# Designing a nanobody against a Kribbella Lrp/AsnC protein

The target is an Lrp/AsnC ligand binding domain-containing protein from Kribbella.

Target sequence: MGTVSTSTRLRSAGRPVAAWVRLRPGPNQIPKIVALAERTPEVVECHRISGEDCFLIRVQVAEIAALETVLDNFQVHGQTTSSFVVSTPVPPRSVPLSAG

Starting nanobody, numbered sequentially: QVKLQESGGGLVQPGGSLRLSCASSVPVSSFDAMGWYRQAPGKQRELVAGILRSGLTMYADSVKGRFTISRDDAKNTVFLQMNSLTTEDTAVYYCNAQTIRGGRIYSYWGQGTQVTVSS

Folding the sequences together gives this model.
Amino acid sequence: MGTVSTSTRLRSAGRPVAAWVRLRPGPNQIPKIVALAERTPEVVECHRISGEDCFLIRVQVAEIAALETVLDNFQVHGQTTSSFVVSTPVPPRSVPLSAG
Amino acid sequence: QVKLQESGGGLVQPGGSLRLSCASSVPVSSFDAMGWYRQAPGKQRELVAGILRSGLTMYADSVKGRFTISRDDAKNTVFLQMNSLTTEDTAVYYCNAQTIRGGRIYSYWGQGTQVTVSS
């Protein structure tokens, strides 16, 4: 039985693991969620979307084990549902300009 | 010292099911996270499913609703139940376990088990 091991720093600059977190805020939690997102270095995007006062938060970490603390911090403020990012076929980009 | 052994792979027809097992030489409850990754020919290894120490599960969108990760502390094993398989699920599936110690994340990988979905 062969097993290969690796290691990386918990707070490494390389963050290949990405997840989208949908957060349904509890009562009066919106300002606290915004503040938490602003001070959380693992959060790279945070959006309020219409509907049930939903936040859409992109988190990037070194390994899946590092997600626990980030998710726990947000779960204080509402209900979360998370999905791993498998690939990014179209990276963020500017809207192409039309030549006149 | 940490040893992971995958089993349960094989050949299955589209629409079929398989259950993968990952037996651990140490208690599975001692890991901060466990997960299943897969690698198809010519593709990069990708995360399929994860389970955190708290029991929270996460899935790649492509398998959500079809695959279920679970942990059985008494059997010292993590499972991946795979339903409604398609040819695009064909890959080598790897078990992964992670611990956090002294500011570092240690990952442990099994040798992999082949899953082939074809008619």
């Amino acid at each position: 039985m062969g097993t290969v091991s690796t290691s990386t720093r918990l707070r490494s600059a390389g963050r290949p693991v990405a997840a989208w977190v949908r957060l349904r805020p509890g009562p009066n939690q919106i300002p606290k969620i915004v503040a938490l997102a602003e001070r959380t270095p693992e959060v790279v995007e945070c959006h309020r979307i219409s509907g049930e006062d939903c936040f859409l938060i992109r988190v990037q970490v070194a390994e899946i084990a590092a997600l626990e603390t980030v998710l726990d911090n947000f779960q204080v403020h509402g209900q979360t549902t998370s999905s791993f990012v498998v690939s990014t076929p179209v990276p963020p980009r500017s809207v192409p300009l039309s030549a006149g | 010292q940490v040893k992971l052994q995958e089993s349960g792979g094989g050949l299955v027809q589209p629409g079929g099911s398989l259950r993968l097992s990952c037996a651990s030489s140490v208690p599975v409850s001692s890991f901060d996270a466990m997960g299943w990754y897969r690698q198809a020919p010519g593709k990069q290894r990708e995360l399929v499913a994860g389970i955190l120490r708290s029991g929270l599960t996460m899935y790649a969108d492509s398998v959500k609703g079809r695959f279920t990760i679970s942990r059985d502390d008494a059997k010292n094993t993590v499972f991946l139940q795979m339903n409604s398989l398609t040819t695009e699920d064909t890959a080598v599936y790897y078990c992964n376990a992670q611990t956090i110690r002294g500011g570092r994340i240690y990952s442990y990988w099994g040798q992999g088990t082949q899953v082939t979905v074809s008619s």

All structures and binding effects here come from computation, not measurement.

## CDR contacts with the target's helix and N-terminal strand

The first design changes nanobody Ala33 to Val in CDR1, where the alanine rests against target Ile64 and Ala65. The change is predicted to be severely damaging. No reliable pose emerges, perhaps because a branched side chain cannot fit so close to the helix. The starting nanobody remains the working design.

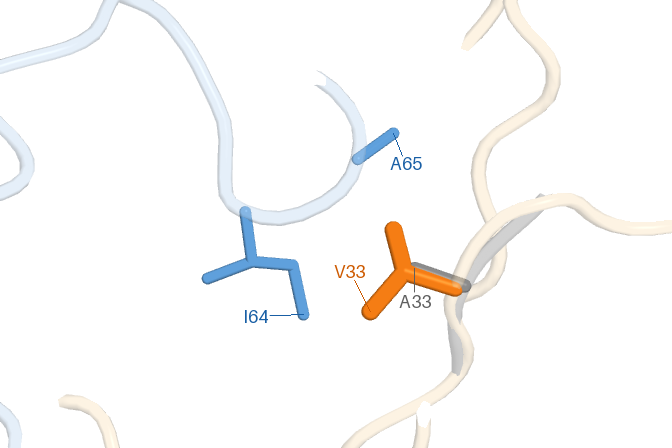
Ala33 to Val, overlaid on the earlier pose near target Ile64 and Ala65, with the old side chain gray, the new one orange and target residues blue. These views use one predicted model apiece and draw its polar contacts as dashes; the discussion ignores those that don't recur across predictions.

The next design pairs Ser54 to Arg in CDR2 with Ser107 to Gly in CDR3. Ser54 hydrogen-bonds to target Glu68, and Ser107 pairs its backbone with target Thr6. This ranks worse and is dropped. Its placement is uncertain: arginine may be too large, or glycine may loosen the strand pairing.

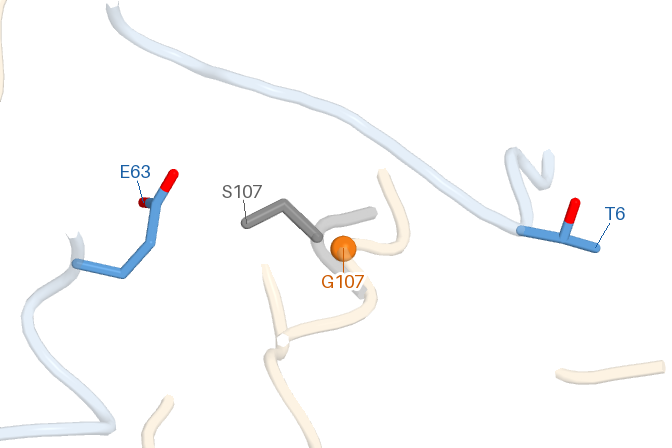
Ser107 to Gly, with target Thr6 and Glu63.

Gln98 to Gly removes a CDR3 side chain that hydrogen-bonds to target Glu63 and the backbone of Ile64 and Ala65. Computed binding goes down sharply, so glutamine stays. The model cannot place this variant with confidence, plausibly because a polar anchor at the start of the helix is gone.

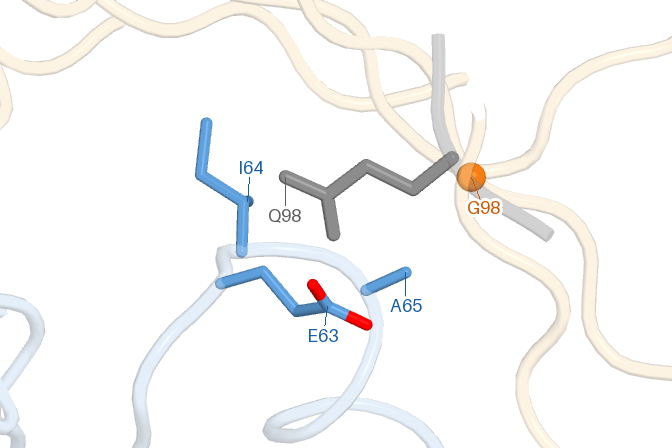
Gln98 to Gly, with target Glu63, Ile64 and Ala65.

Gln98 to Asn shortens that same side chain, alongside Gly103 to Asp at a backbone pairing with target Leu10. The modelled interface improves, and this becomes the working design. Asn98 keeps the glutamine's hydrogen bonds, while Asp103 keeps the pairing and adds a salt bridge to target Arg9. Elsewhere, nanobody Tyr37 and Leu47 reach target Ile64 and the Arg53 backbone bonds to target Glu68, though Ile100 leaves target Leu10. The charge match is a plausible benefit, but neither change is tested alone.

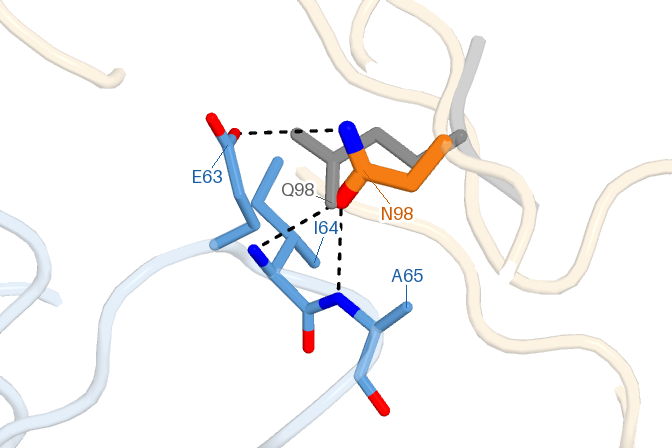
Gln98 to Asn, with target Glu63, Ile64 and Ala65.

Tyr106 to Phe takes the hydroxyl off a CDR3 ring lying against target Ser7. It is predicted to be tolerated, with no clear gain, and tyrosine is retained. Phenylalanine makes the same contact, suggesting that the hydroxyl contributes little.

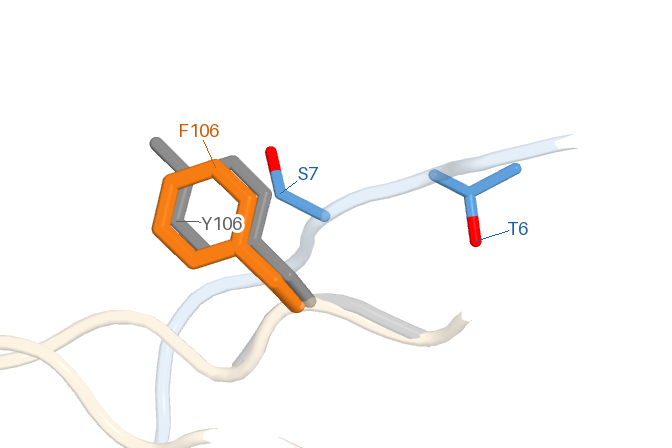
Tyr106 to Phe, with target Thr6 and Ser7.

Ala33 to Val, beside target Ile64 and Ala65, now comes with Tyr106 to Leu, beside target Ser7. The design ranks far worse and is discarded. It has no dependable pose, and since valine alone was already damaging, it says little about leucine.

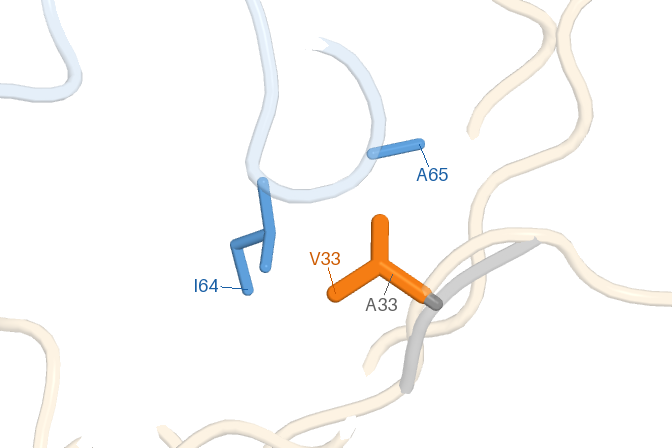
Ala33 to Val, overlaid on the earlier pose near target Ile64 and Ala65.

Asp32 to Leu alters a CDR1 residue that only grazes target Ala65 and Glu68. With it comes Ser107 to Arg, where serine pairs with target Thr6 and now also hydrogen-bonds to target Glu63. The modelled interaction gets much weaker, and neither change is kept. Without a trustworthy pose, the loss cannot be assigned to either.

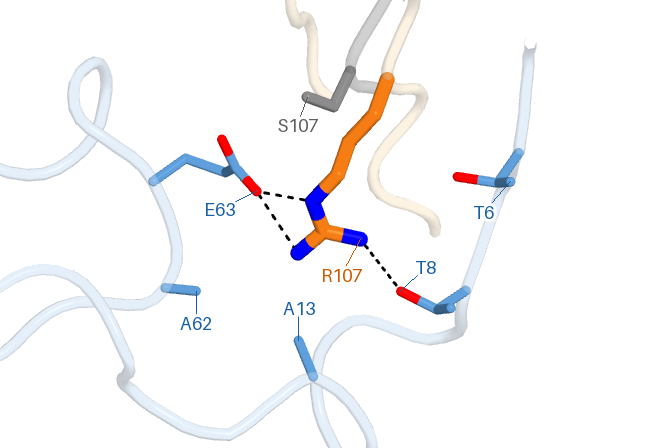
Ser107 to Arg, with target Thr6, Thr8, Ala13, Ala62 and Glu63.

Asp32 to Phe, made alone, replaces the same lightly touching aspartate. It is predicted to be strongly damaging and is set aside. The pose is again uncertain, and the aspartate's slight contacts do not explain the loss. Both replacements tried are hydrophobic, so the loop may need a small polar residue here.

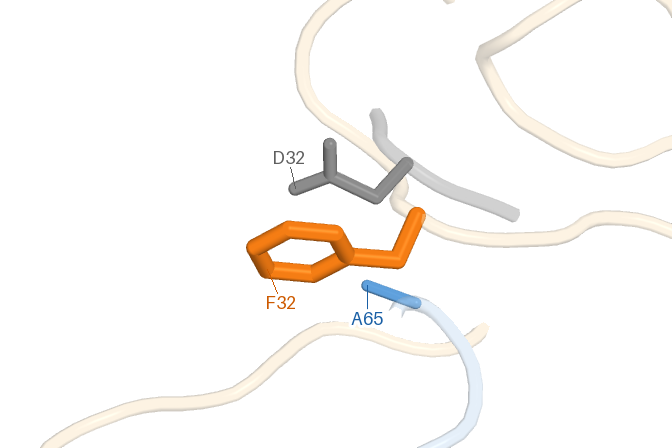
Asp32 to Phe, with target Ala65.

## The Phe84 patch and the strand pairing

Met58 to Ile alters a CDR2 residue lying across target Leu67, Ser82, Ser83 and Phe84. It is combined with Tyr108 to Gln, where the CDR3 ring touches target Ser5. Computed binding goes up, and the working design takes both changes. Ile58 gives up Leu67 but holds the rest of the patch, while Gln108 stays against Ser5 and gains a hydrogen bond to it. An amide may suit this polar strand better than a ring, although the two contributions cannot be separated.

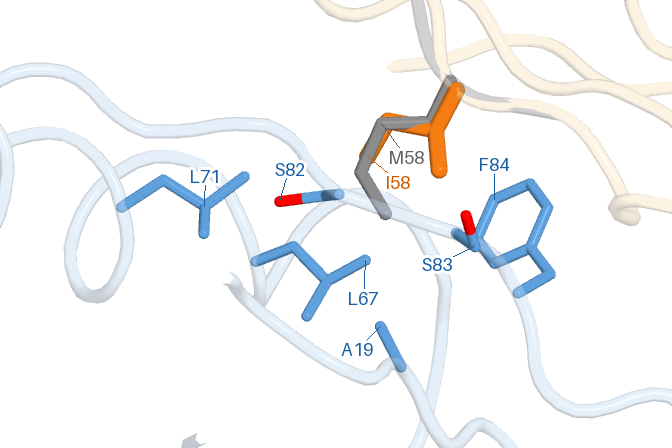
Met58 to Ile, with target Ala19, Leu67, Leu71, Ser82, Ser83 and Phe84.

Gly50 to Met and Leu52 to Tyr both enlarge CDR2 residues. Gly50 brushes target Phe84, and Leu52 sits against target Ile64 and Glu68. The modelled interface deteriorates badly, so the working design stands. No convincing pose is found; either side chain could overfill this space.

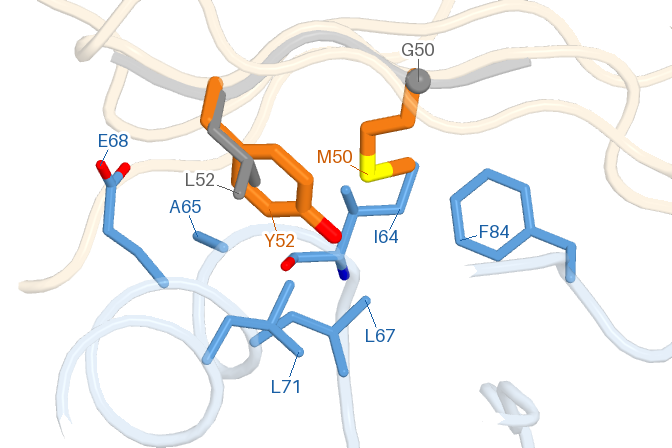
Leu52 to Tyr and Gly50 to Met, overlaid on the earlier pose near target Ile64, Ala65, Leu67, Glu68, Leu71 and Phe84.

Ile58 to Met restores the original residue over target Ser82, Ser83 and Phe84. It comes with Ile105 to Pro, where isoleucine pairs its backbone with target Thr8 and touches Leu10 and Glu63. This ranks far worse and is not carried forward. The pose is unreliable, but proline is the likelier culprit: it lacks the backbone NH used in strand pairing, whereas Met58 was compatible with earlier poses.

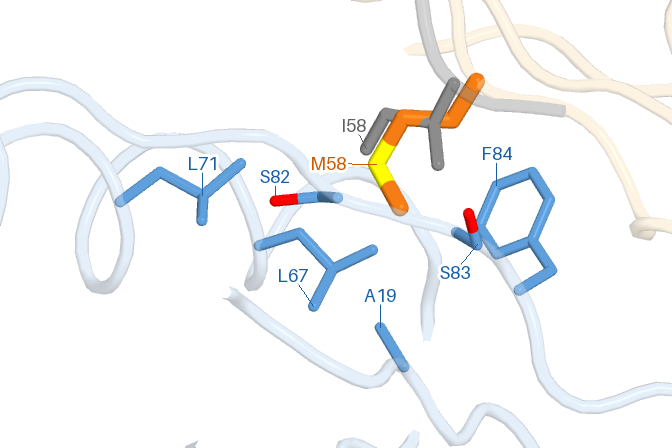
Ile58 to Met, with target Ala19, Leu67, Leu71, Ser82, Ser83 and Phe84.

## Around target Glu68, Ser7 and Glu63

Leu56 to Arg replaces a CDR2 residue that just skims target Leu71 and Gln75. The change is predicted to be advantageous and enters the working design. Arg56 forms salt bridges with target Glu68 and Asp72, lies along Leu71 and hydrogen-bonds to Gln75, while nanobody Leu52 gains contact with target Leu67. A long, positive side chain probably suits this helix face because it reaches acidic groups that leucine cannot engage.

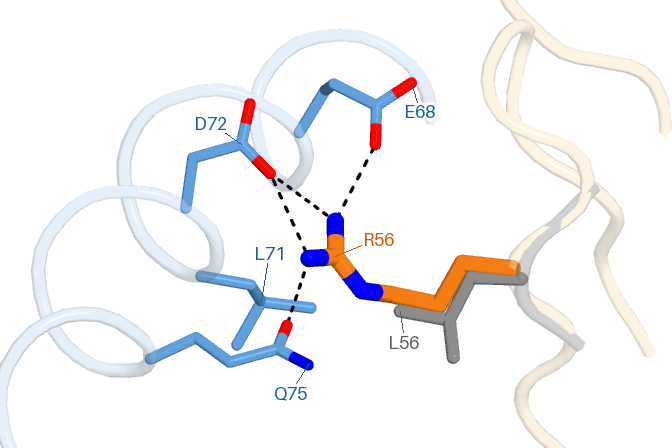
Leu56 to Arg, with target Glu68, Leu71, Asp72 and Gln75.

Tyr106 to Phe, at the ring beside target Ser7, is tried on this working design. It ranks about the same, and tyrosine stays. The Ser7 contact persists, again suggesting that the hydroxyl is dispensable.

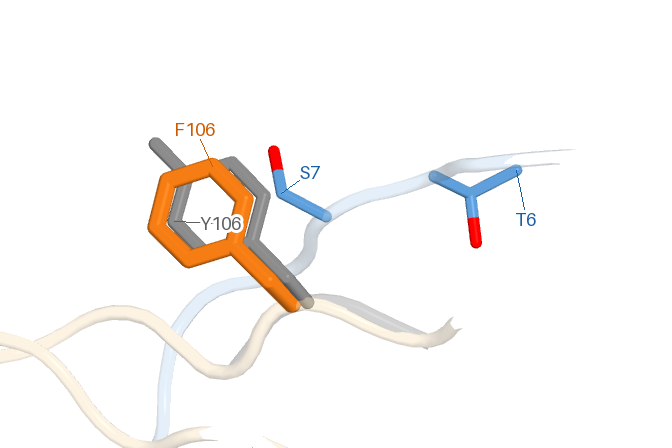
Tyr106 to Phe, with target Thr6 and Ser7.

Arg53 to Lys alters a CDR2 residue whose backbone hydrogen-bonds to target Glu68. Computed binding is essentially unchanged, and the change is not adopted. Lysine keeps both the bond and the positive charge, which may explain the indifference.

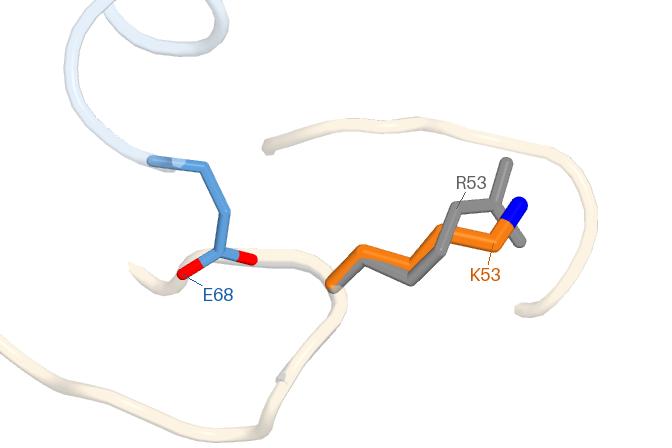
Arg53 to Lys, with target Glu68.

Tyr106 to Phe, beside target Ser7, is next joined by Ser107 to Lys, where serine bonds to target Thr6 and Glu63. The pair is predicted to be tolerated but does not displace the working design. Phe106 still touches Ser7, and Lys107 keeps the backbone pairing while forming a salt bridge with Glu63. Nanobody Ile100 and Arg104 gain contacts with target Ala66 and Ser7, respectively. However, Asn98 loses its bond to target Ile64 and its close fit against Ala65, and Tyr37 also leaves Ile64. Gains and losses may cancel.

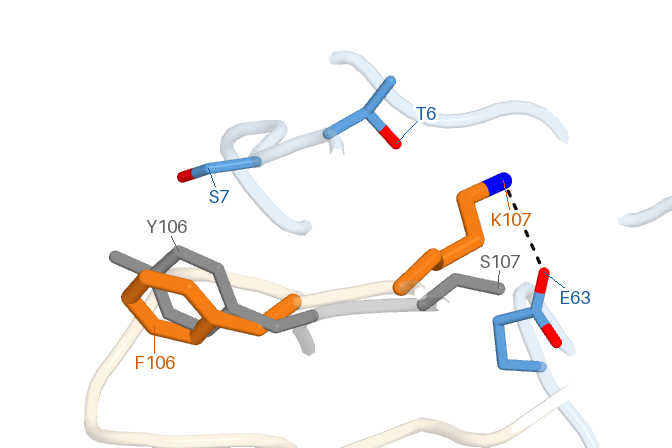
Ser107 to Lys and Tyr106 to Phe, with target Thr6, Ser7 and Glu63.

Ser54 to Gly removes a hydroxyl bonded to target Glu68, while Ile58 to Pro alters the contact with target Ser82, Ser83 and Phe84. The modelled interaction gets weaker, and both changes are dropped. Gly54 retains only its backbone bond to Glu68, and Pro58 touches only Phe84. Nanobody Leu52, Arg53 and Ser107 also lose contacts with target Leu67, Glu68 and Glu63, respectively. Either change could have loosened the CDR2 fit.

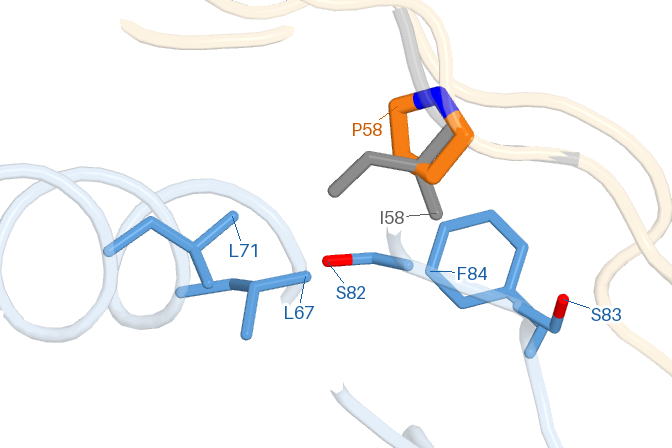
Ile58 to Pro, with target Leu67, Leu71, Ser82, Ser83 and Phe84.

## The complex as a whole

The best design carries Leu56 to Arg, Met58 to Ile, Gln98 to Asn, Gly103 to Asp and Tyr108 to Gln. It ranks far better than the start, and its interface is predicted with confidence.

Final nanobody: QVKLQESGGGLVQPGGSLRLSCASSVPVSSFDAMGWYRQAPGKQRELVAGILRSGRTIYADSVKGRFTISRDDAKNTVFLQMNSLTTEDTAVYYCNANTIRGDRIYSQWGQGTQVTVSS

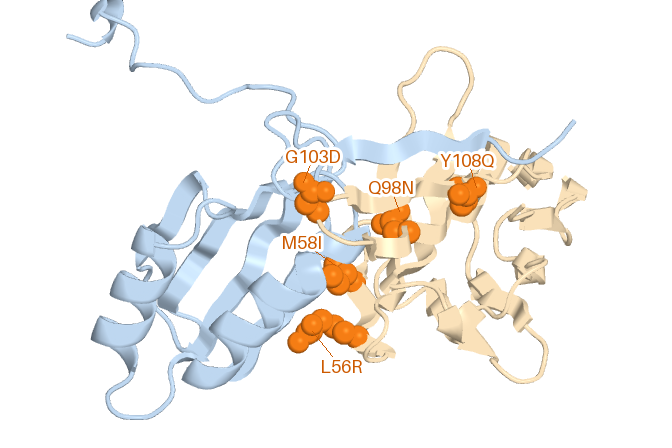
The final complex, with the target pale blue, the nanobody pale orange and side chains that differ from the start as orange spheres.

## What this target wants from a binder

The predictions favor a nanobody whose backbone, at positions 103, 105, 107 and 109, pairs with the target's N-terminal stretch from Val4 to Leu10. Along it, the better designs place an acid at 103 by target Arg9 and an amide at 108 by target Ser5, though each arrived with another change. Tyrosine or phenylalanine serves at 106.

At the target helix, the models favor a small residue at nanobody position 33, an amide at 98 for target Glu63 and the neighboring backbone, and leucine at 52. Ser54 supplies a hydroxyl to target Glu68, and Arg56, the only gain shown in isolation, engages target Glu68 and Asp72. Hydrophobic Leu47 and Ile58 cover target Phe84.

The predictions argue against valine at 33, bulky hydrophobic residues at 32 and glycine at 98. Less certainly, since these come from paired changes, they discourage extra bulk at 50 and 52, replacing Ser54, and proline at 58 or 105.